# Replacements in an antibody Fv against a PadR family regulator

The target is a PadR family transcriptional regulator from Solirubrobacter.

Target sequence: MRLSLQTLKLLNAFLEAPSEPRYGLELMGHTGLKSGTIYPALHRLESEGWLRSWSEELDASEAGRPPRRLYELTPNGTAAALAAVEPFRAPPPVVLKPRPA

Starting Fv, with the heavy and light chains each numbered sequentially: VH: QVQLVQSGAEVKKPGASVKVSCKASGYTFTSYDIHWVRQAPGQGLEWMGTIGGDFGITNYAQKFQGRVSMTRDTSTSTVYMELSSLRYEDTAVYYCARESLASPPGGKKKRPEPFDYWGQGTLVTVSS VL: QSVLTQPASVSGSPGQSITISCTGTSSAFGGNNFLSWYQQHPGKAPKLMIYEVSNRASGVSSRFSGSKSGNTASLTISGLQAEDEADYYCFSYLSPSIQVFGGGTKLTVL

Backbone model:
Amino acid sequence: MRLSLQTLKLLNAFLEAPSEPRYGLELMGHTGLKSGTIYPALHRLESEGWLRSWSEELDASEAGRPPRRLYELTPNGTAAALAAVEPFRAPPPVVLKPRPA
Amino acid sequence: QVQLVQSGAEVKKPGASVKVSCKASGYTFTSYDIHWVRQAPGQGLEWMGTIGGDFGITNYAQKFQGRVSMTRDTSTSTVYMELSSLRYEDTAVYYCARESLASPPGGKKKRPEPFDYWGQGTLVTVSS
Amino acid sequence: QSVLTQPASVSGSPGQSITISCTGTSSAFGGNNFLSWYQQHPGKAPKLMIYEVSNRASGVSSRFSGSKSGNTASLTISGLQAEDEADYYCFSYLSPSIQVFGGGTKLTVL
């Protein structure tokens, strides 16, 4: 799969904390990517099996907000993302630190 | 109280199709994915695929691609699994099972975990 | 592809500890914690025992424990009891379309 620089930024954000579910607005803030870029990338990565997503289990009245859509790298996605970012890495930071957005 | 109640046993001929239902109750149906797992007599468990409760997104094991179809009806909280072009080796008990949402260690956000609620199973016998 | 290999059978006497192994061939298996264990008695649906390698499901005895090192996961049952006689399956999630059970292990309590 050919990856854009924008998709690589998104993958690096996930690799920073690969076991922590993330949501779109958080990822936009972290990467600097806008919704028109980030959601197509999330959908494509999910269709390729690199991500999974689910709706947060949340009592909206208690939380004061609607449930969010959460995204997480799959185990195969983590392996693929690490391989995809390897040719472009500067000297590695301390374990899985994110690249700046 | 979470329950998954499946349709009754079926006998089919080779080449036919079977559609098994799984009615969910005791939870918010659209918040959880349902998986289908089968077990041939005297054999192990085999994962077939999943259907998402939210948007009906399906994912199938490669072995069943092109023969399996999973659907859902949110108005009745029911999922369906249809297996076509049946063969003798499709004789099995078919289970539906619900994904759980659980916190990983360290108090992090809940995420899908393997299934702790199972239907009672539906025996499908393929016989001429 | 990830194939999860389990021994076909294990046995032990009441009061002993036994371990059931589950070995994957994919590096994606070794690098993740999506690994669970199921117990199945004859004629019954499987029961979740352990999730995320080592977390006991609700109501599961502390005699059951799980661990994972490299590409091999282990289910350990201490203080073996007759009711522990069952089939045991490991399960792993690798991607939305690649979710796999091990072949199963028959535990006999002698």

All structures and binding outcomes here come from computation, not from measurement.

## Candidate 1: heavy Leu101 to Lys

Heavy Leu101, in CDR-H3, rests against the target's Trp54 and Glu57. Is there any binding penalty from replacing it with Lys?

Result: Yes, a large predicted penalty, so the starting design remains the template. The candidate has no reliable bound structure. Although Lys could in principle pair with Glu57, the nonpolar fit of Leu against Trp54 probably matters more.

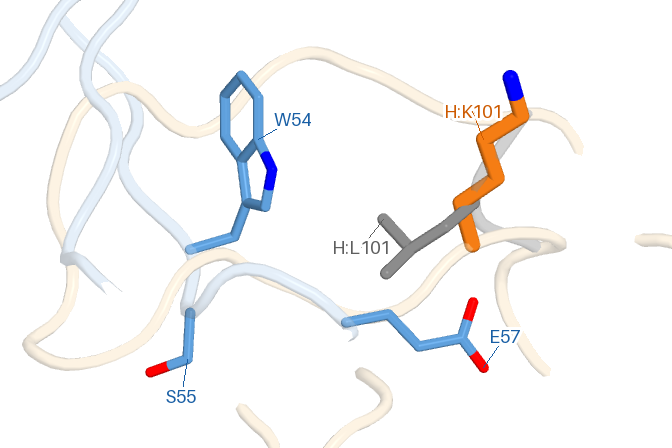
Heavy Leu101 to Lys, with the old side chain in gray, the new one in orange and target Trp54, Ser55 and Glu57 in blue. These views use one predicted model apiece and draw its polar contacts as dashes; only those that persist from model to model count as bonds in the text.

## Candidate 2: heavy Lys109 to Asp

Heavy Lys109, in CDR-H3, forms a salt bridge with target Glu26, hydrogen-bonds to the backbone of target Pro21, and touches that proline and target Leu70. Does Asp here improve recognition of the target?

Result: No, predicted recognition worsens sharply, and Lys stays. No dependable complex emerges. Asp is likely too short to make the same contacts, and it brings negative charge toward an acidic partner.

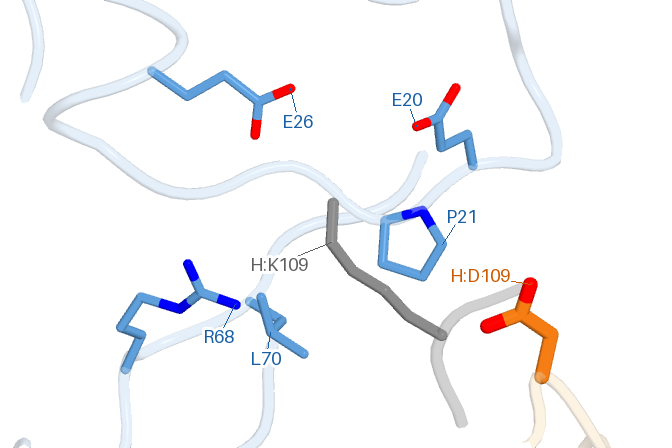
Heavy Lys109 to Asp, near target Glu20, Pro21, Glu26 and Leu70.

## Candidate 3: light Gly31 to Ser

Light Gly31, in CDR-L1, has no consistent contact with the target. Does the Ser variant represent an improvement in binding?

Result: Yes, a predicted improvement, and this candidate becomes the template. Light Ser31 lies against target Asn76, while heavy Lys110 loses a backbone hydrogen bond to target Trp54. A small polar side chain plausibly adds contact where Gly has none to offer.

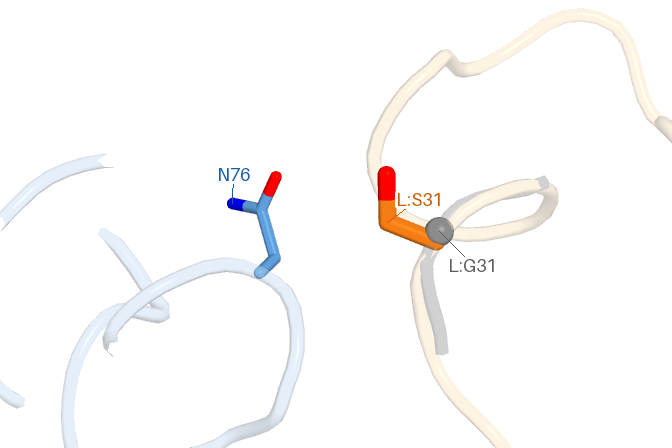
Light Gly31 to Ser, with target Asn76.

## Candidate 4: heavy Pro112 to Gln

Heavy Pro112, in CDR-H3, sits against Arg52 and Trp54 on a target strand. Gain, loss or no change from Gln?

Result: A large predicted loss, and the template keeps Pro. The Fv can no longer be placed on the target with confidence. The proline ring may both restrain the loop and supply a compact contact surface, roles that flexible Gln fills poorly.

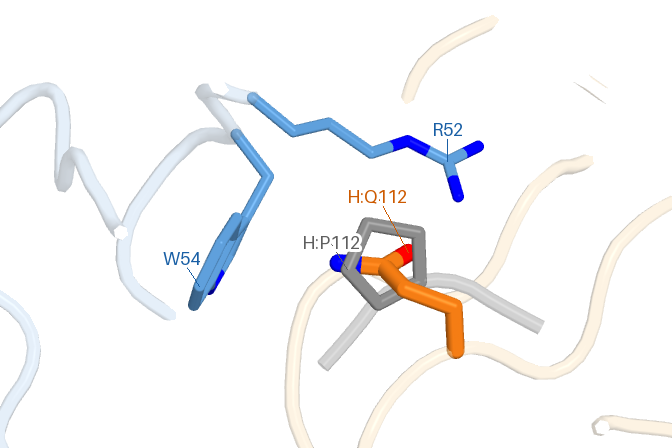
Heavy Pro112 to Gln, with target Arg52 and Trp54.

## Candidate 5: heavy Arg111 to Lys

Heavy Arg111, in CDR-H3, leans on target Trp54 and forms a salt bridge with target Glu72. Frankly, is Lys here bad news for binding?

Result: Yes, predicted binding suffers badly, and Arg stays. The binding mode becomes uncertain even though the charge is preserved. This suggests that the site needs the reach of Arg and its flat guanidinium group, which suits both an aromatic ring and a carboxylate.

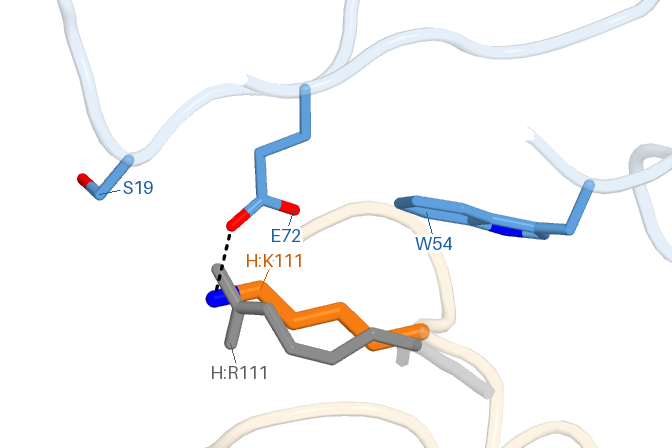
Heavy Arg111 to Lys, with target Ser19, Trp54 and Glu72.

## Candidate 6: light Asn32 to Arg

In the template, light Asn32 of CDR-L1 hydrogen-bonds to the backbone of target Asn76. What is the verdict on Arg: a help, a hindrance or neither?

Result: A major hindrance to predicted binding, so the template is unchanged. No trustworthy bound arrangement is found. A hydrogen bond to backbone requires precise spacing, and the much longer Arg probably overshoots or crowds the site.

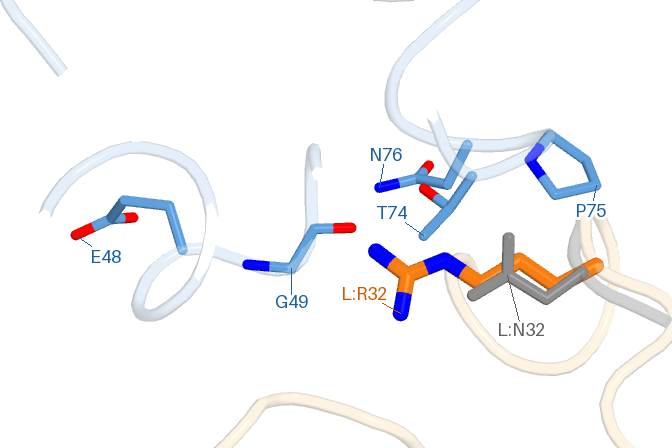
Light Asn32 to Arg, near target Thr74, Pro75 and Asn76.

## Candidate 7: heavy Tyr32 to Val and heavy Arg111 to Gln

Heavy Tyr32, in CDR-H1, touches target Glu57 and hydrogen-bonds to it, while heavy Arg111 engages target Trp54 and Glu72. Any binding penalty from replacing them with Val and Gln, respectively?

Result: Yes, a severe predicted penalty, and neither replacement is kept. The complex is too uncertain to assign contacts. Val lacks the Tyr hydroxyl and Gln cannot form a salt bridge, so either or both could be responsible.

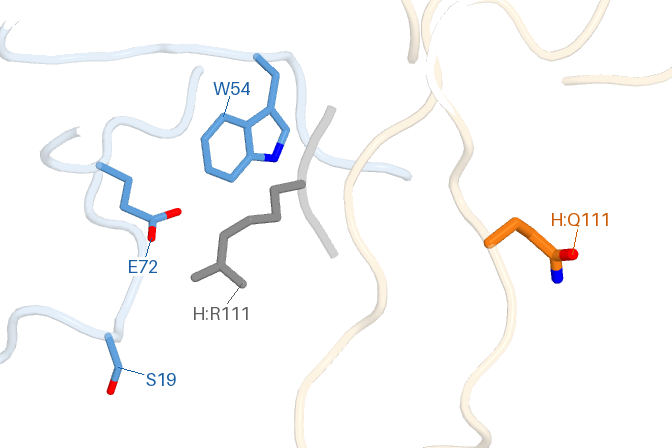
Heavy Arg111 to Gln, with target Ser19, Trp54 and Glu72.

## Candidate 8: light Pro96 to Asp

Light Pro96, in CDR-L3, contacts Glu46 on a target helix. Does Asp here confer better recognition?

Result: No, modelled recognition is far worse, and the template stands. The candidate settles into no clear position on the target. Repulsion between the new carboxylate and target Glu46 is a likely cause.

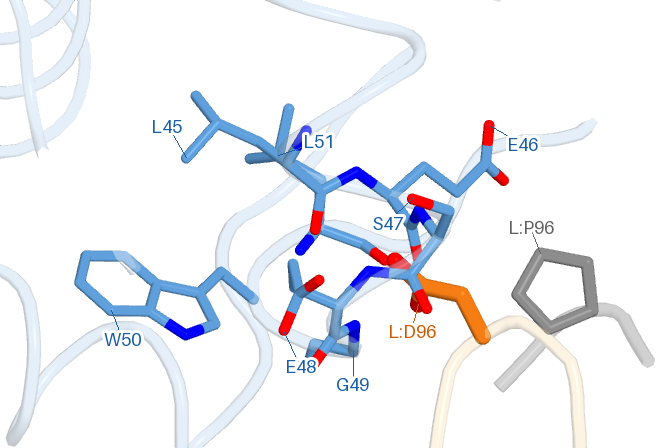
Light Pro96 to Asp, beside the target stretch from Leu45 to Leu51, including Glu46.

## Candidate 9: heavy Pro112 to Ser

Small, polar Ser takes the place of the CDR-H3 proline that meets target Arg52 and Trp54. Does this variant improve binding?

Result: No, it is a large predicted regression, without a reliable bound structure, and Pro stays. Since Ser fares badly as Gln does, excess length is an unlikely common cause. Loss of the ring fits both.

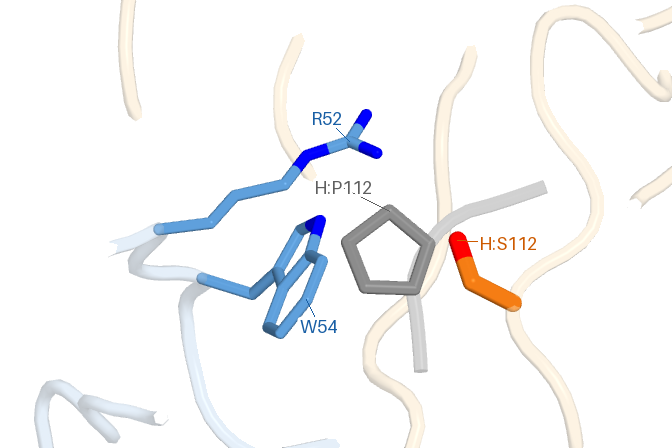
Heavy Pro112 to Ser, with target Arg52 and Trp54.

## Candidate 10: heavy Pro112 to Asp and light Ser95 to Pro

Heavy Pro112 lies on target Arg52 and Trp54, whereas light Ser95, in CDR-L3, only grazes target Glu46, Ser47 and Gly49. Gain, loss or no change from Asp at the first site and Pro at the second?

Result: A steep computed loss, and both replacements are dropped. No dependable contacts can be read. Removing heavy Pro112 may be explanation enough, even though Asp could in principle pair with Arg52. The separate effect of light Pro95 is unknown.

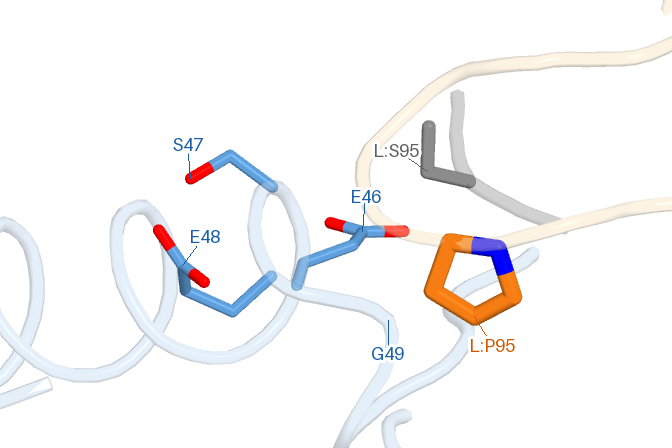
Light Ser95 to Pro, with target Glu46, Ser47, Glu48 and Gly49.

## Candidate 11: heavy Pro112 to Val

Val is nonpolar and close in size to heavy Pro112, so it offers target Arg52 and Trp54 a comparable surface. Is this replacement bad news for binding?

Result: Yes, predicted binding drops greatly, and the template again keeps Pro. The placement of the Fv is uncertain. Nonpolar bulk seems insufficient, which points to the ring's exact shape or its hold on the backbone.

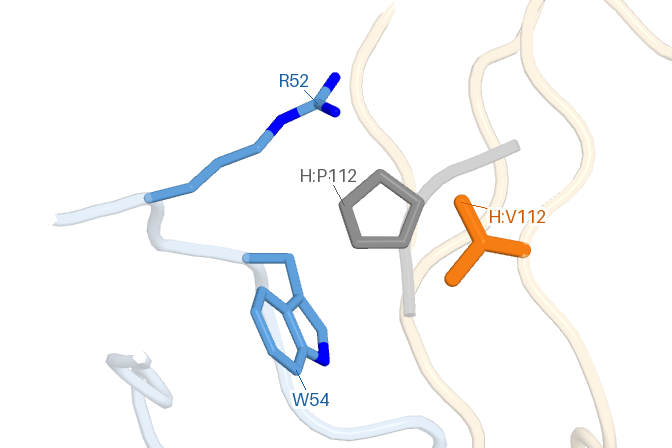
Heavy Pro112 to Val, with target Arg52 and Trp54.

## Candidate 12: heavy Gly52 to Gln

Heavy Gly52, in CDR-H2, makes no lasting contact with the target. Is Gln a help, a hindrance or neither?

Result: A help to predicted binding, and it joins light Ser31 in the template. Heavy Gln52 reaches Arg69 on a target strand. A neutral polar side chain probably fills free space there without repelling either the arginine or its acidic partners on the heavy chain.

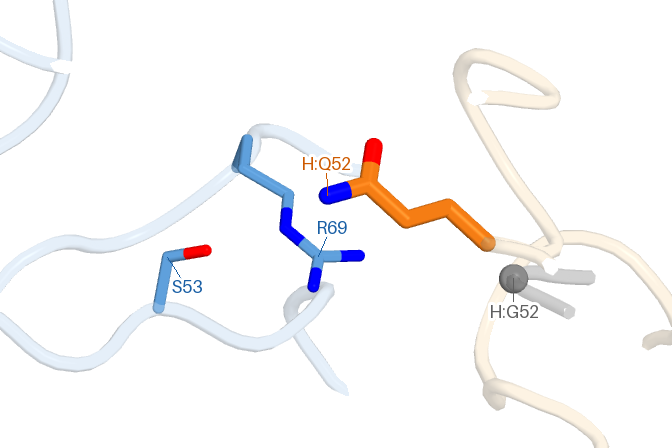
Heavy Gly52 to Gln, with target Ser53 and Arg69.

## Candidate 13: heavy Ile57 to Lys and heavy Leu101 to Lys

Heavy Ile57, in CDR-H2, just brushes target His43, and heavy Leu101 still rests on target Trp54 and Glu57. Any binding penalty from placing Lys at both?

Result: Yes, a large predicted penalty, and the pair is not adopted. No convincing complex forms. Heavy Leu101 to Lys is the likelier cause, because it does similar damage alone in candidate 1.

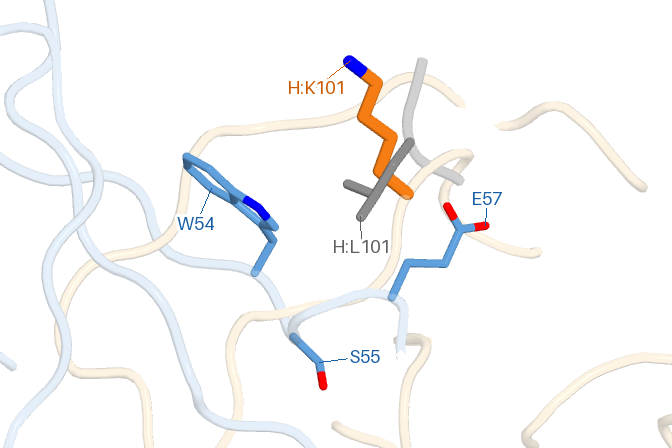
Heavy Leu101 to Lys, with target Trp54, Ser55 and Glu57.

## Candidate 14: heavy Ile57 to Lys and light Pro96 to Asn

Heavy Ile57 makes only glancing contact with target His43, while light Pro96 now touches target Glu46 and Ser47. Do Lys and Asn, respectively, improve recognition?

Result: Yes, predicted recognition improves, and both enter the template. Heavy Lys57 lies against target His43, and light Asn96 keeps the contact with target Glu46. Elsewhere, light Ala28 meets target Asn76, and light Tyr93 gains a hydrogen bond to the backbone of target Leu51.

Neither replacement can be credited alone. Still, light position 96 accepts Asn here after rejecting the similarly sized Asp, which suggests that charge is the problem in candidate 8.

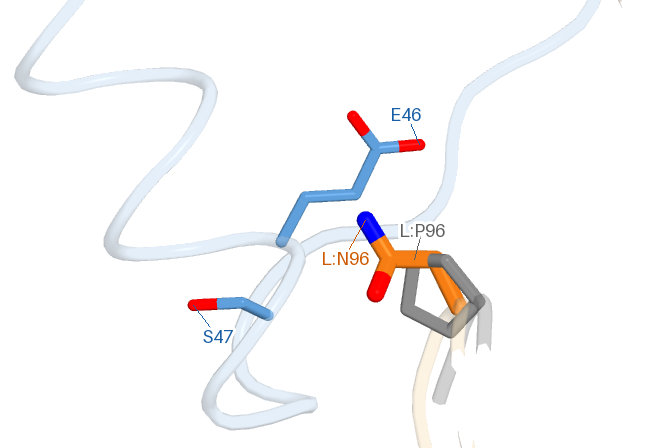
Light Pro96 to Asn, with target Glu46 and Ser47.

## Candidate 15: light Phe34 to Ile and light Ser95 to Asn

Light Phe34, in CDR-L1, covers target Arg52, Thr74 and Pro75, and light Ser95 skims the target from Glu46 to Gly49. Does the variant with Ile and Asn at these sites represent an improvement in binding?

Result: No, a predicted regression, and the template keeps Phe and Ser. Light Ile34 touches only target Arg52. Light Asn95 contacts target Ser47 and hydrogen-bonds to its backbone. Light Ser31 trades packing against target Asn76 for a hydrogen bond, light Ala28 loses that same partner, and heavy Lys110 no longer packs against target Glu57.

The lost packing, including that of the broad Phe ring, may outweigh the new hydrogen bonds, though the two replacements cannot be separated.

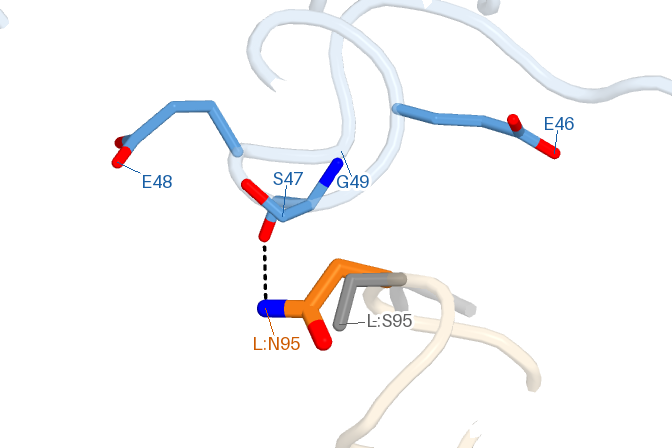
Light Ser95 to Asn, with target Glu46, Ser47, Glu48 and Gly49.

## Candidate 16: heavy Asp33 to Glu

Heavy Asp33, in CDR-H1, forms a salt bridge with target Arg69. Gain, loss or no change from Glu, which has the same charge and an extra methylene?

Result: A large predicted loss, and Asp stays. Heavy Glu33 finds no stable partner, and the Fv shifts on the target. Heavy Lys57 leaves target His43, heavy Leu101 leaves target Glu57, and heavy Lys109 loses the salt bridge it makes in the template with target Glu20. The pairing with Arg69 apparently depends on side-chain length and may help position the whole Fv.

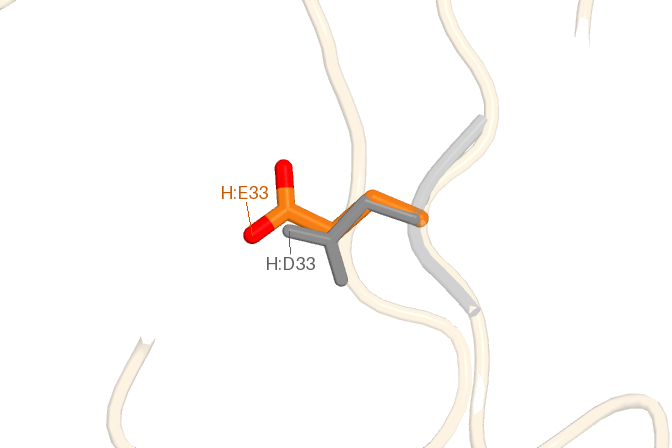
Close-up of heavy Asp33 to Glu.

## The final design and what this target wants

The best design is candidate 14, which carries light Gly31 to Ser, heavy Gly52 to Gln, heavy Ile57 to Lys and light Pro96 to Asn. Its predicted binding is far better than that of the starting design, and its interface is modelled with confidence.

Final sequence: VH: QVQLVQSGAEVKKPGASVKVSCKASGYTFTSYDIHWVRQAPGQGLEWMGTIQGDFGKTNYAQKFQGRVSMTRDTSTSTVYMELSSLRYEDTAVYYCARESLASPPGGKKKRPEPFDYWGQGTLVTVSS VL: QSVLTQPASVSGSPGQSITISCTGTSSAFGSNNFLSWYQQHPGKAPKLMIYEVSNRASGVSSRFSGSKSGNTASLTISGLQAEDEADYYCFSYLSNSIQVFGGGTKLTVL

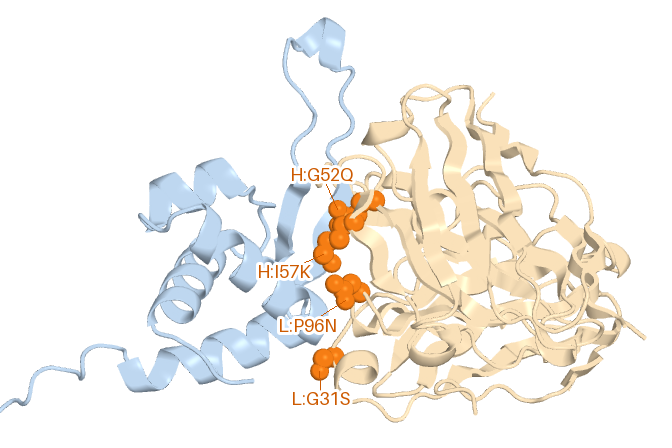
The final complex, with the target in pale blue, the binder in pale orange and the side chains that differ from the start as orange spheres.

The predictions favor a CDR-H3 closely fitted around target Trp54: nonpolar Leu at heavy 101, the Pro ring at heavy 112, and Arg at heavy 111 reaching target Glu72. Heavy 109 is best left as a positive Lys facing the target's glutamates. At target Arg69, they favor a short acid at heavy 33 and a neutral Gln at heavy 52.

Heavy Tyr32, at target Glu57, and light Phe34, at target Arg52 and Pro75, look worth keeping as aromatics, though each is replaced only in a pair. Salt bridges from heavy Asp54, Glu99 and Lys110 to target Arg69, Arg52 and Glu57, respectively, also appear in the modelled interface but are untested.

Predicted gains come from polar side chains around this core, including light Ser31 at target Asn76 and the combination of heavy Lys57 and light Asn96 along the target helix bearing His43 and Glu46. The predictions argue against acids facing the target's glutamates, a charge at heavy 101 and a long side chain at light 32. Within the core, they disfavor even conservative replacements such as Arg to Lys or Asp to Glu.